# Design review: an antibody Fv against pseudoazurin

This site on bacterial pseudoazurin posed a problem of mixed chemistry. Built mostly from loops, it set methionine, proline and leucine side chains beside a histidine, with acidic and basic residues nearby. A binder had to cover the nonpolar surface while accommodating both kinds of charge.

Target: MKKSLFALLLTASVSAFAANYEVKMLNNGAEGGMVFEPGFVKAAVGDTVTFKPTHKGHWVQSKAVPEGVEGFLSEEDKEFTLKLTKEGVYVYTCPPHRLMNMSGVIQAGKAVNKAQAQAAVEEMEKRAMQNKGRLKKYLEQVK

Starting Fv: VH: QVQLVQSGAEVKKPGASVKVSCKAFGYTFTDYYIHWVRQAPGQGLEWVGWIEPEFGLSNYAQKFQGRVTMTRDTSISTAYMELSRLRSDDTAVYYCARLPTERLASAIWGQGTMVTVSS VL: DIQMTQSPSSVSASVGDRVTIACRASESVYDKLNWYQQRPGKAPQLLIYAADKLESGVPSRFSGSGSGTDFTLTINSLQPEDFATYYCQQGLESPITFGGGTKLEIK

Modelled complex:
Amino acid sequence: MKKSLFALLLTASVSAFAANYEVKMLNNGAEGGMVFEPGFVKAAVGDTVTFKPTHKGHWVQSKAVPEGVEGFLSEEDKEFTLKLTKEGVYVYTCPPHRLMNMSGVIQAGKAVNKAQAQAAVEEMEKRAMQNKGRLKKYLEQVK
Amino acid sequence: QVQLVQSGAEVKKPGASVKVSCKAFGYTFTDYYIHWVRQAPGQGLEWVGWIEPEFGLSNYAQKFQGRVTMTRDTSISTAYMELSRLRSDDTAVYYCARLPTERLASAIWGQGTMVTVSS
Amino acid sequence: DIQMTQSPSSVSASVGDRVTIACRASESVYDKLNWYQQRPGKAPQLLIYAADKLESGVPSRFSGSGSGTDFTLTINSLQPEDFATYYCQQGLESPITFGGGTKLEIK
């Protein structure tokens, strides 16, 4: 990016650099069974996260979102792209696999709702019967 | 034809184990979960757990955790449910089932396996 | 866990009657609600999936409605073969949970 272009586009230059992050939905991964890879995504407002149905039987349900963000439930086995419209922490799960802690964390910009996200993660960890601690470790990466 | 065929009735003493089989016909066994659901005499339906047959991953209802094991043999398209340390209140018909999902507009239930636990 | 509450637990009706059965989830299950019919001594059979969609081969006298937490199964013009027990089941998340059942008896 040249300096003149940066100065001209102070309000629009952020949108020109929106990134897309891919998260695979897997029956098996490096961190065990029923896993999103990566399980933690650090992004910016305006970025997107695309959930790839690499293995069958998965979809995405929000468990915590920043204030003003609509919760989401994607369709089984379909690619789903989430646009990060507000700053904060997005916590999600695959509902049929929530007891195996198939879940993840996205941070878009500042973690303005970290306390709300932490409460959701604690409840989800309490319910998990396999892969305990997985989601808590993702939340610990939120800065 | 698509069907699930279960092993025959079992009579067991308290403290024993039982292993019920469920053989799939007419579809690709590894594409869909097998659920296990039980029904005590005169009672409703109770979910026991599921197995994902491609990778052999399983998940159980909390009350069965530590007593149930679900396995499969993909070479013969067969799922298994083993329940240990049997009690009289485990007396039930045990079903295997392929339940509907967003991409599967059908259900298939096995015929059921009566497991009787008595002294 | 999502609790499924069915009502009534039993109903007496005559051939030709219209019957409704209610199912309530303790939290939203969206449209992830299935209905089954179980005849005595038989395995359950799917009637309705995704709240309101008839499974192939199910007579059109059966219908489902609702979303979120409140769902209804309706049977129009009861036939003799409809006297059975009916169960709702949420398919959103594990553990999979069923309603307590509604026994439909001949009056």
């Amino acid at each position: 990016m040249k300096k003149s272009l940066f100065a001209l586009l102070l309000t629009a230059s952020v949108s020109a650099f929106a990134a897309n992050y891919e998260v695979k939905m897997l029956n098996n991964g490096a961190e065990g069974g029923m896993v999103f890879e990566p399980g933690f995504v650090k992004a910016a407002v305006g970025d997107t996260v695309t959930f790839k149905p690499t293995h069958k039987g998965h979809w995405v349900q929000s468990k915590a979102v920043p204030e003003g963000v609509e919760g989401f439930l994607s369709e089984e086995d379909k690619e789903f792209t989430l646009k990060l419209t507000k700053e904060g922490v997005y916590v999600y799960t695959c509902p049929p696999h929530r007891l195996m802690n198939m879940s993840g964390v996205i941070q878009a910009g500042k973690a303005v709702n970290k306390a709300q996200a932490q409460a959701a993660v604690e409840e989800m960890e309490k319910r998990a019967m396999q892969n305990k601690g997985r989601l808590k470790k993702y939340l610990e990466q939120v800065k | 034809q698509v069907q699930l065929v279960q092993s025959g009735a079992e009579v067991k003493k308290p403290g024993a184990s039982v292993k019920v089989s469920c053989k799939a016909f007419g579809y690709t066994f590894t594409d869909y979960y097998i659920h296990w659901v039980r029904q005590a005499p005169g009672q409703g339906l109770e979910w026991v757990g599921w197995i994902e047959p491609e990778f052999g991953l399983s998940n159980y209802a909390q009350k069965f955790q530590g007593r149930v094991t679900m396995t499969r043999d993909t070479s013969i398209s067969t799922a298994y449910m083993e329940l240990s340390r049997l009690r009289s209140d485990d007396t039930a018909v045990y079903y295997c089932a392929r339940l509907p999902t967003e991409r599967l507009a059908s259900a298939i239930w096995g015929q059921g396996t009566m497991v009787t636990v008595s002294s | 866990d999502i609790q499924m509450t069915q009502s009534p637990s039993s109903v007496s009706a005559s051939v030709g009657d219209r019957v409704t059965i209610a199912c309530r989830a303790s939290e939203s299950v969206y449209d992830k609600l299935n209905w089954y019919q179980q005849r005595p001594g038989k395995a359950p059979q799917l009637l309705i999936y995704a709240a309101d969609k008839l499974e192939s081969g199910v007579p059109s006298r059966f219908s489902g409605s609702g979303s979120g937490t409140d769902f209804t199964l309706t049977i129009n013009s009861l036939q003799p073969e409809d006297f059975a027990t009916y169960y709702c089941q949420q398919g959103l998340e594990s553990p999979i949970t069923f309603g307590g059942g509604t026994k439909l008896e001949i009056k």

All structures and outcomes were computed, and none was confirmed by experiment. HC and LC denote the binder's heavy and light chains, each numbered sequentially. Every variant was built on and compared with the incumbent, the best design up to that point.

## HC p.Phe55Leu + LC p.Glu55Lys

HC Phe55 in CDR-H2 rested against target Asn27, while LC Glu55 in CDR-L2 had no stable contact. Our calculations indicated that the pair favored complex formation, and it became the incumbent.

HC Leu55 only grazed target Asn27 and Met34, and LC Lys55 found no partner. Elsewhere, LC Asp1 gained a salt bridge to target Arg127, while CDR-H3 lost hydrogen bonds to target Glu76. These mixed changes did not clearly explain the gain or single out either substitution.

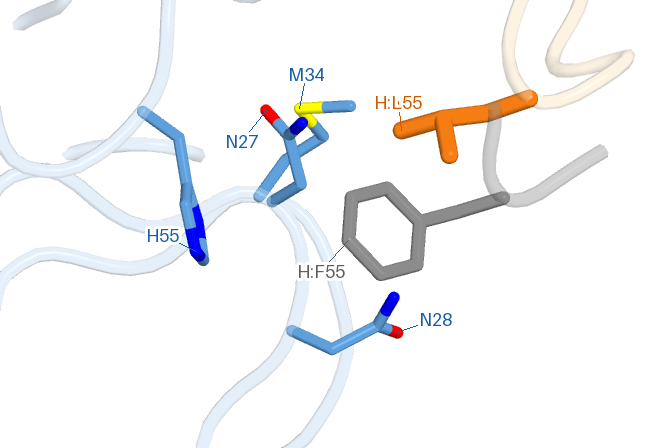
HC p.Phe55Leu, with the old side chain gray, the new one orange, and target Asn27, Asn28, Met34 and His55 blue. The close-ups each come from a single predicted structure, whose polar contacts are dashed; the text follows the consensus of the predictions, so the two can differ.

## HC p.Glu102Phe + LC p.Ser94Val

HC Glu102 in CDR-H3 lay against the like-charged target Glu75. LC Ser94 in CDR-L3 hydrogen-bonded to target Pro95, Pro96 and Arg98 and touched Leu99. With this pair, predicted binding got worse.

HC Phe102 contacted target Trp59, Glu75 and Glu76, but LC Val94, lacking a hydroxyl, lost the bonds to target Pro95 and Pro96. That loss may have outweighed the new packing.

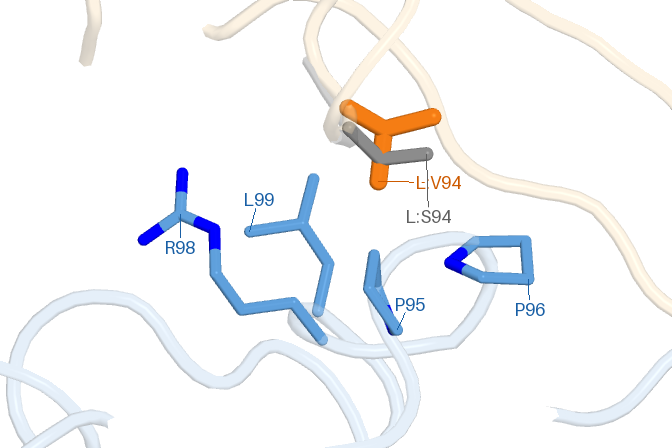
LC p.Ser94Val with target Pro95, Pro96, Arg98 and Leu99.

## HC p.Glu102Arg

HC Glu102, still beside target Glu75, was next replaced alone. The computed change in binding was an increase, and the substitution was carried forward.

HC Arg102 made a backbone hydrogen bond to target Glu76 and lay against Glu76 and Lys78. Replacing an acid with a base beside this acidic stretch probably relieved repulsion, despite the nearby lysine.

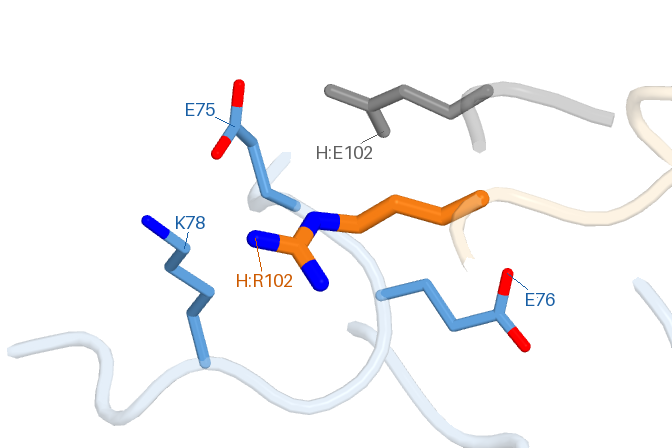
HC p.Glu102Arg with target Glu75, Glu76 and Lys78.

## HC p.Ser58Met + LC p.Tyr30Leu

HC Ser58 in CDR-H2 hydrogen-bonded through its backbone to target Gln130, and LC Tyr30 in CDR-L1 covered target Leu73. Put simply, the variant was predicted to stick far less tightly.

Both new residues kept those contacts, but LC Leu92 lost target Leu73 and HC Gln62 lost target Met129, among other shifts. The tyrosine ring may have supported neighboring packing, though the methionine could also have been responsible.

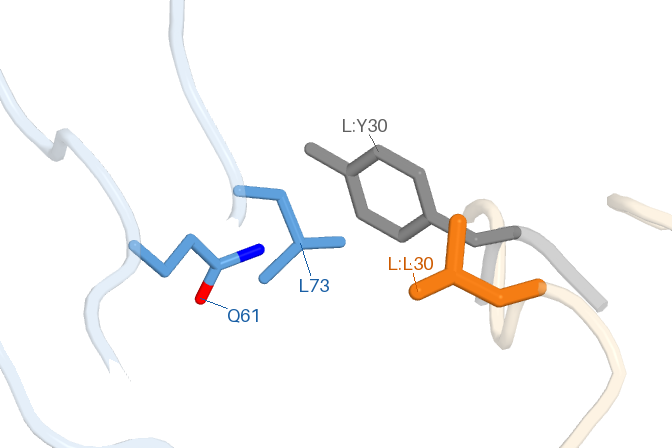
LC p.Tyr30Leu with target Gln61 and Leu73.

## HC p.Leu55Ile

In the incumbent, HC Leu55 leaned on target Asn27. Modelling showed essentially unaltered binding with isoleucine, so leucine stayed.

HC Ile55 met the same asparagine, suggesting that the position tolerated either branching pattern. Extra CDR-H2 contacts with target Met34 and Met100 brought no evident benefit.

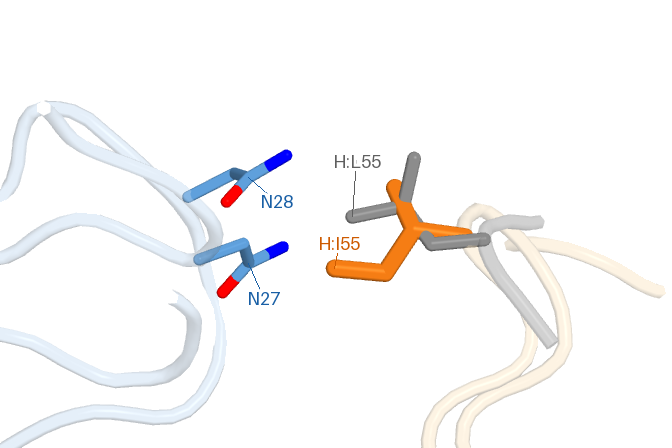
HC p.Leu55Ile with target Asn27 and Asn28.

## HC p.Tyr33Pro + LC p.Pro95Phe

HC Tyr33 in CDR-H1 hydrogen-bonded to target His97, while LC Pro95 in CDR-L3 brushed target Arg98 and Leu99. Our calculations indicated that the pair strongly disfavored complex formation.

The complex could not be modelled reliably, leaving the new contacts unknown. Because proline restricts the backbone, adding one and removing another may have distorted either loop.

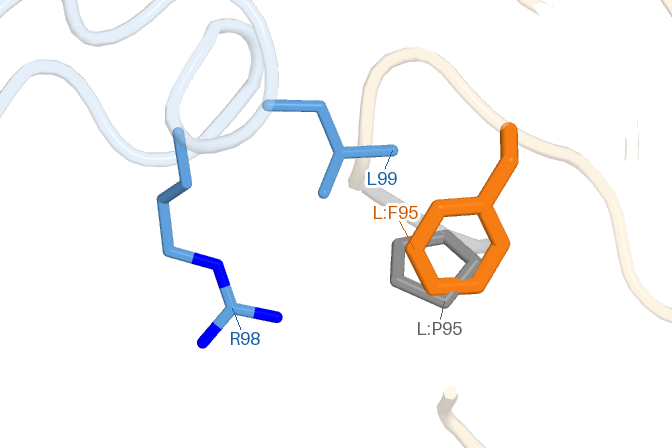
LC p.Pro95Phe with target Arg98 and Leu99.

## HC p.Arg103Trp + LC p.Tyr30Ile

HC Arg103 in CDR-H3 formed a salt bridge with target Asp77, and LC Tyr30 touched target Leu73. Here, predicted binding got much worse.

HC Trp103 still touched and hydrogen-bonded to target Asp77, LC Ile30 still reached target Leu73, and HC Arg102 gained a salt bridge to target Glu75. Losing the charge pair with Asp77 was a plausible cost, as was losing the tyrosine ring again.

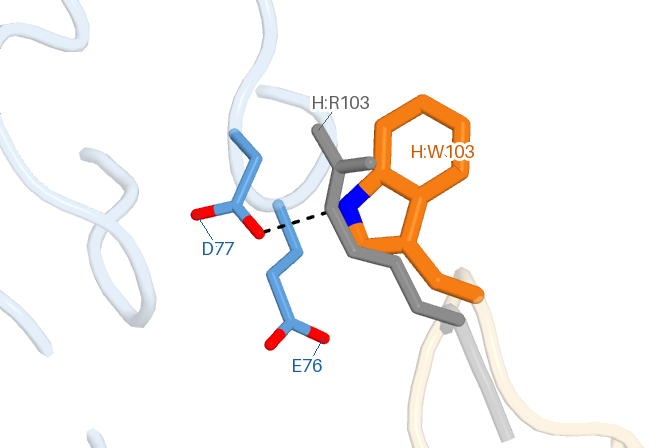
HC p.Arg103Trp with target Glu76 and Asp77.

## HC p.Tyr33Asn + HC p.Asn59Ser

HC Tyr33 bonded to target His97, and HC Asn59 in CDR-H2 sat against target Leu99. The computed change in binding was a decrease.

HC Ser59 kept the leucine contact, whereas HC Asn33 had no lasting partner. Asparagine was probably too short to reach the histidine, although its effect was not isolated.

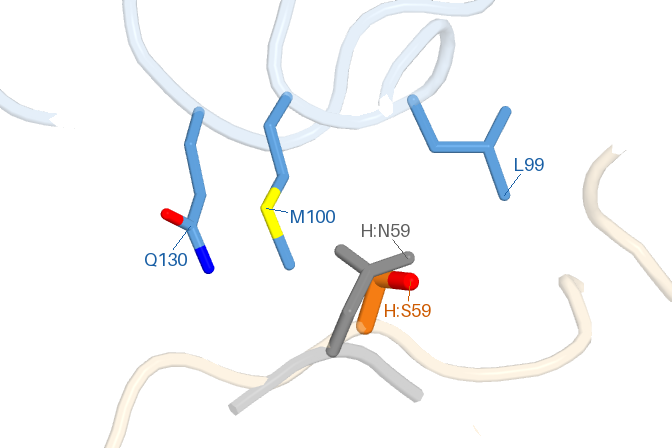
HC p.Asn59Ser with target Leu99, Met100 and Gln130.

## HC p.Leu55Ile + LC p.Glu93Asp

HC Leu55 touched target Asn27. LC Glu93 in CDR-L3 lay along target Pro95 and Arg98, forming a salt bridge with the latter. This variant was expected to hold the target far less tightly.

HC Ile55 kept its contact. LC Asp93 retained the salt bridge but lost the packing, and its neighbors LC Leu92 and Ser94 also lost contacts. Since the isoleucine alone had been neutral, the shorter acid was the likely cause.

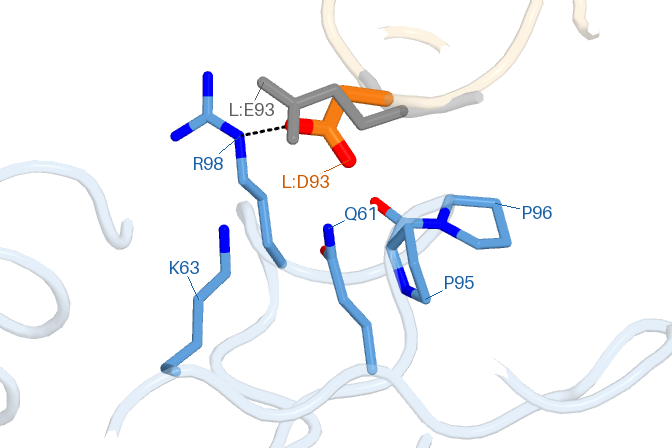
LC p.Glu93Asp with target Gln61, Lys63, Pro95, Pro96 and Arg98.

## HC p.Leu57Phe + HC p.Ala105Lys

HC Leu57 in CDR-H2 touched target Met34, while HC Ala105 in CDR-H3 had no consistent contact. Modelling showed improved binding, and the variant became the incumbent.

HC Phe57 spanned target Gly33, Met34 and Met100, although HC Asn59 lost target Leu99. HC Lys105 remained unengaged. Aromatic rings pack well against methionine, making phenylalanine the likelier contributor, but a longer-range charge effect from lysine could not be excluded.

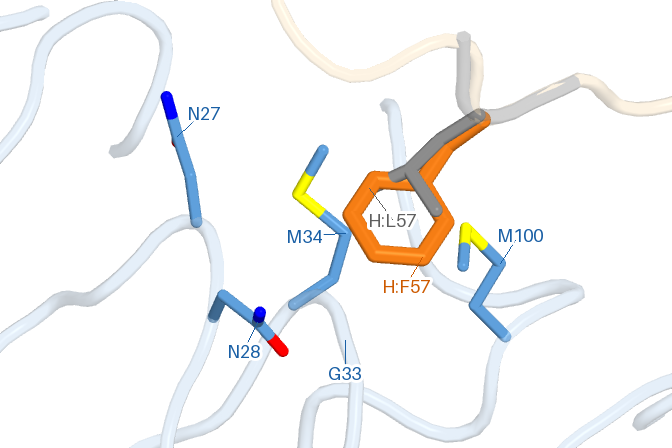
HC p.Leu57Phe with target Asn27, Asn28, Gly33, Met34 and Met100.

## HC p.Ser58Thr + LC p.Ser94Thr

HC Ser58 bonded to target Gln130, and LC Ser94 to target Pro95, Pro96 and Arg98. Our calculations indicated that the threonines together strongly disfavored complex formation.

All those hydrogen bonds survived, and LC Thr94 added packing against target Pro96. Target Leu99 lost contact with LC Pro95 and regained it with HC Asn59. These small shifts did not explain so large a decline.

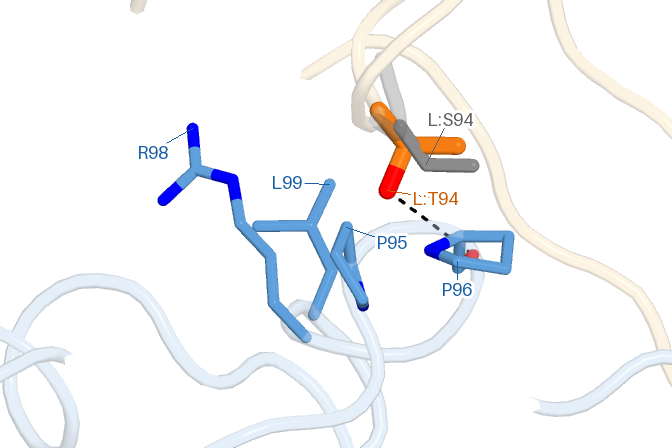
LC p.Ser94Thr with target Pro95, Pro96, Arg98 and Leu99.

## LC p.Ser94Thr

LC Ser94, nestled against the target loop from Pro95 to Leu99, was then changed alone. Predicted binding got worse.

LC Thr94 again pressed on target Pro96, this time losing the backbone hydrogen bond to target Pro95. A hydroxyl was apparently not sufficient: threonine's branched side chain, like valine's, may have crowded the loop.

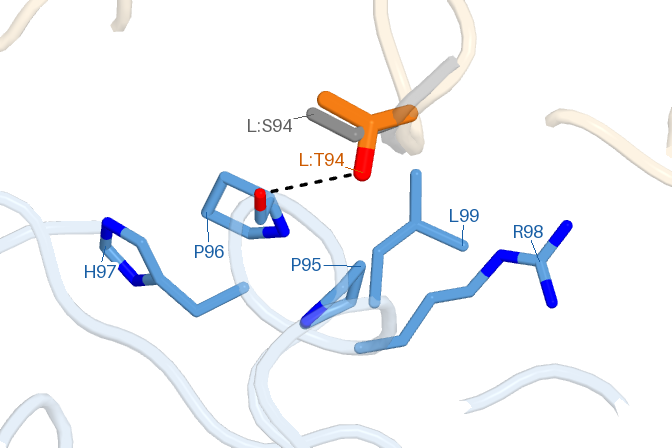
LC p.Ser94Thr with target Pro95, Pro96, His97, Arg98 and Leu99.

## HC p.Ser58Thr

HC Ser58, which reached target Gln130 through its backbone, was also changed alone. Computed binding showed essentially no change, and the incumbent kept serine.

HC Thr58 preserved the bond, which required no particular side chain. This pointed to LC Thr94 as the main liability in the double-threonine variant, without explaining why that pair fared worse still.

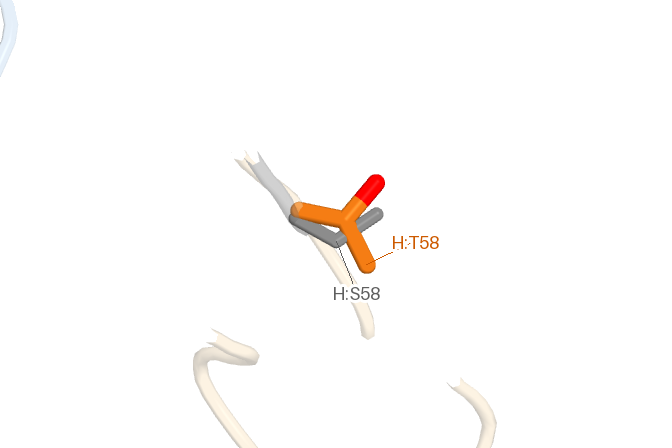
HC p.Ser58Thr, with no target residue close enough to be drawn.

## LC p.Ser94Phe

LC Ser94, hydrogen-bonded to target Pro95, Pro96 and Arg98, was exchanged for an aromatic residue. Put simply, the binder was predicted to stick far less tightly.

No dependable binding arrangement emerged. The ring probably could not fit where even threonine had been unfavorable, and it offered no hydroxyl.

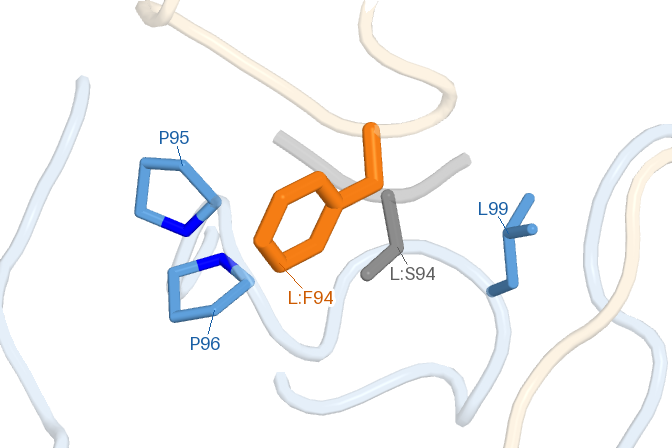
LC p.Ser94Phe with target Pro95, Pro96 and Leu99.

## HC p.Phe55Leu + p.Leu57Phe + p.Glu102Arg + p.Ala105Lys + LC p.Glu55Lys

The last incumbent, carrying these substitutions, was the best design overall. Its interface was modelled confidently, and its predicted binding was far better than that of the starting Fv. In this model, HC Arg102 also formed a salt bridge with target Glu75.

Final Fv: VH: QVQLVQSGAEVKKPGASVKVSCKAFGYTFTDYYIHWVRQAPGQGLEWVGWIEPELGFSNYAQKFQGRVTMTRDTSISTAYMELSRLRSDDTAVYYCARLPTRRLKSAIWGQGTMVTVSS VL: DIQMTQSPSSVSASVGDRVTIACRASESVYDKLNWYQQRPGKAPQLLIYAADKLKSGVPSRFSGSGSGTDFTLTINSLQPEDFATYYCQQGLESPITFGGGTKLEIK

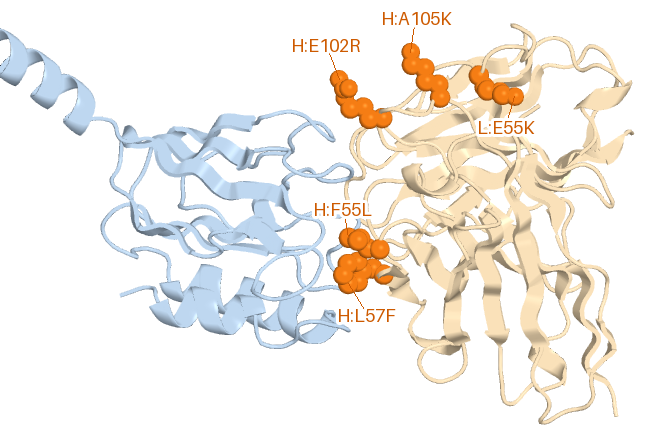
The final complex, with the target pale blue, the binder pale orange, and side chains that differ from the start as orange spheres.

## What the predictions favored

Along the target loop from Pro95 to Met100, the predictions favored a close fit: a small serine at LC 94, the full reach of glutamate at LC 93, and probably tyrosine at HC 33 for target His97. Opposite target Glu75 to Asp77, they favored arginine at HC 102 and probably at HC 103. Aromatic residues appeared to suit HC 57, over target Met34 and Met100, and LC 30, over target Leu73, though both inferences rested on paired substitutions.

HC Trp50 and LC Leu92 supplied further packing, and LC Asp1 paired with target Arg98 and Arg127, but none was varied. HC 55 accepted leucine or isoleucine, and HC 58 serine or threonine.

The predictions argued against an acid at HC 102, a shorter acid at LC 93, and branching or bulk at LC 94. Less directly, they also cautioned against adding proline at HC 33 or removing it from LC 95.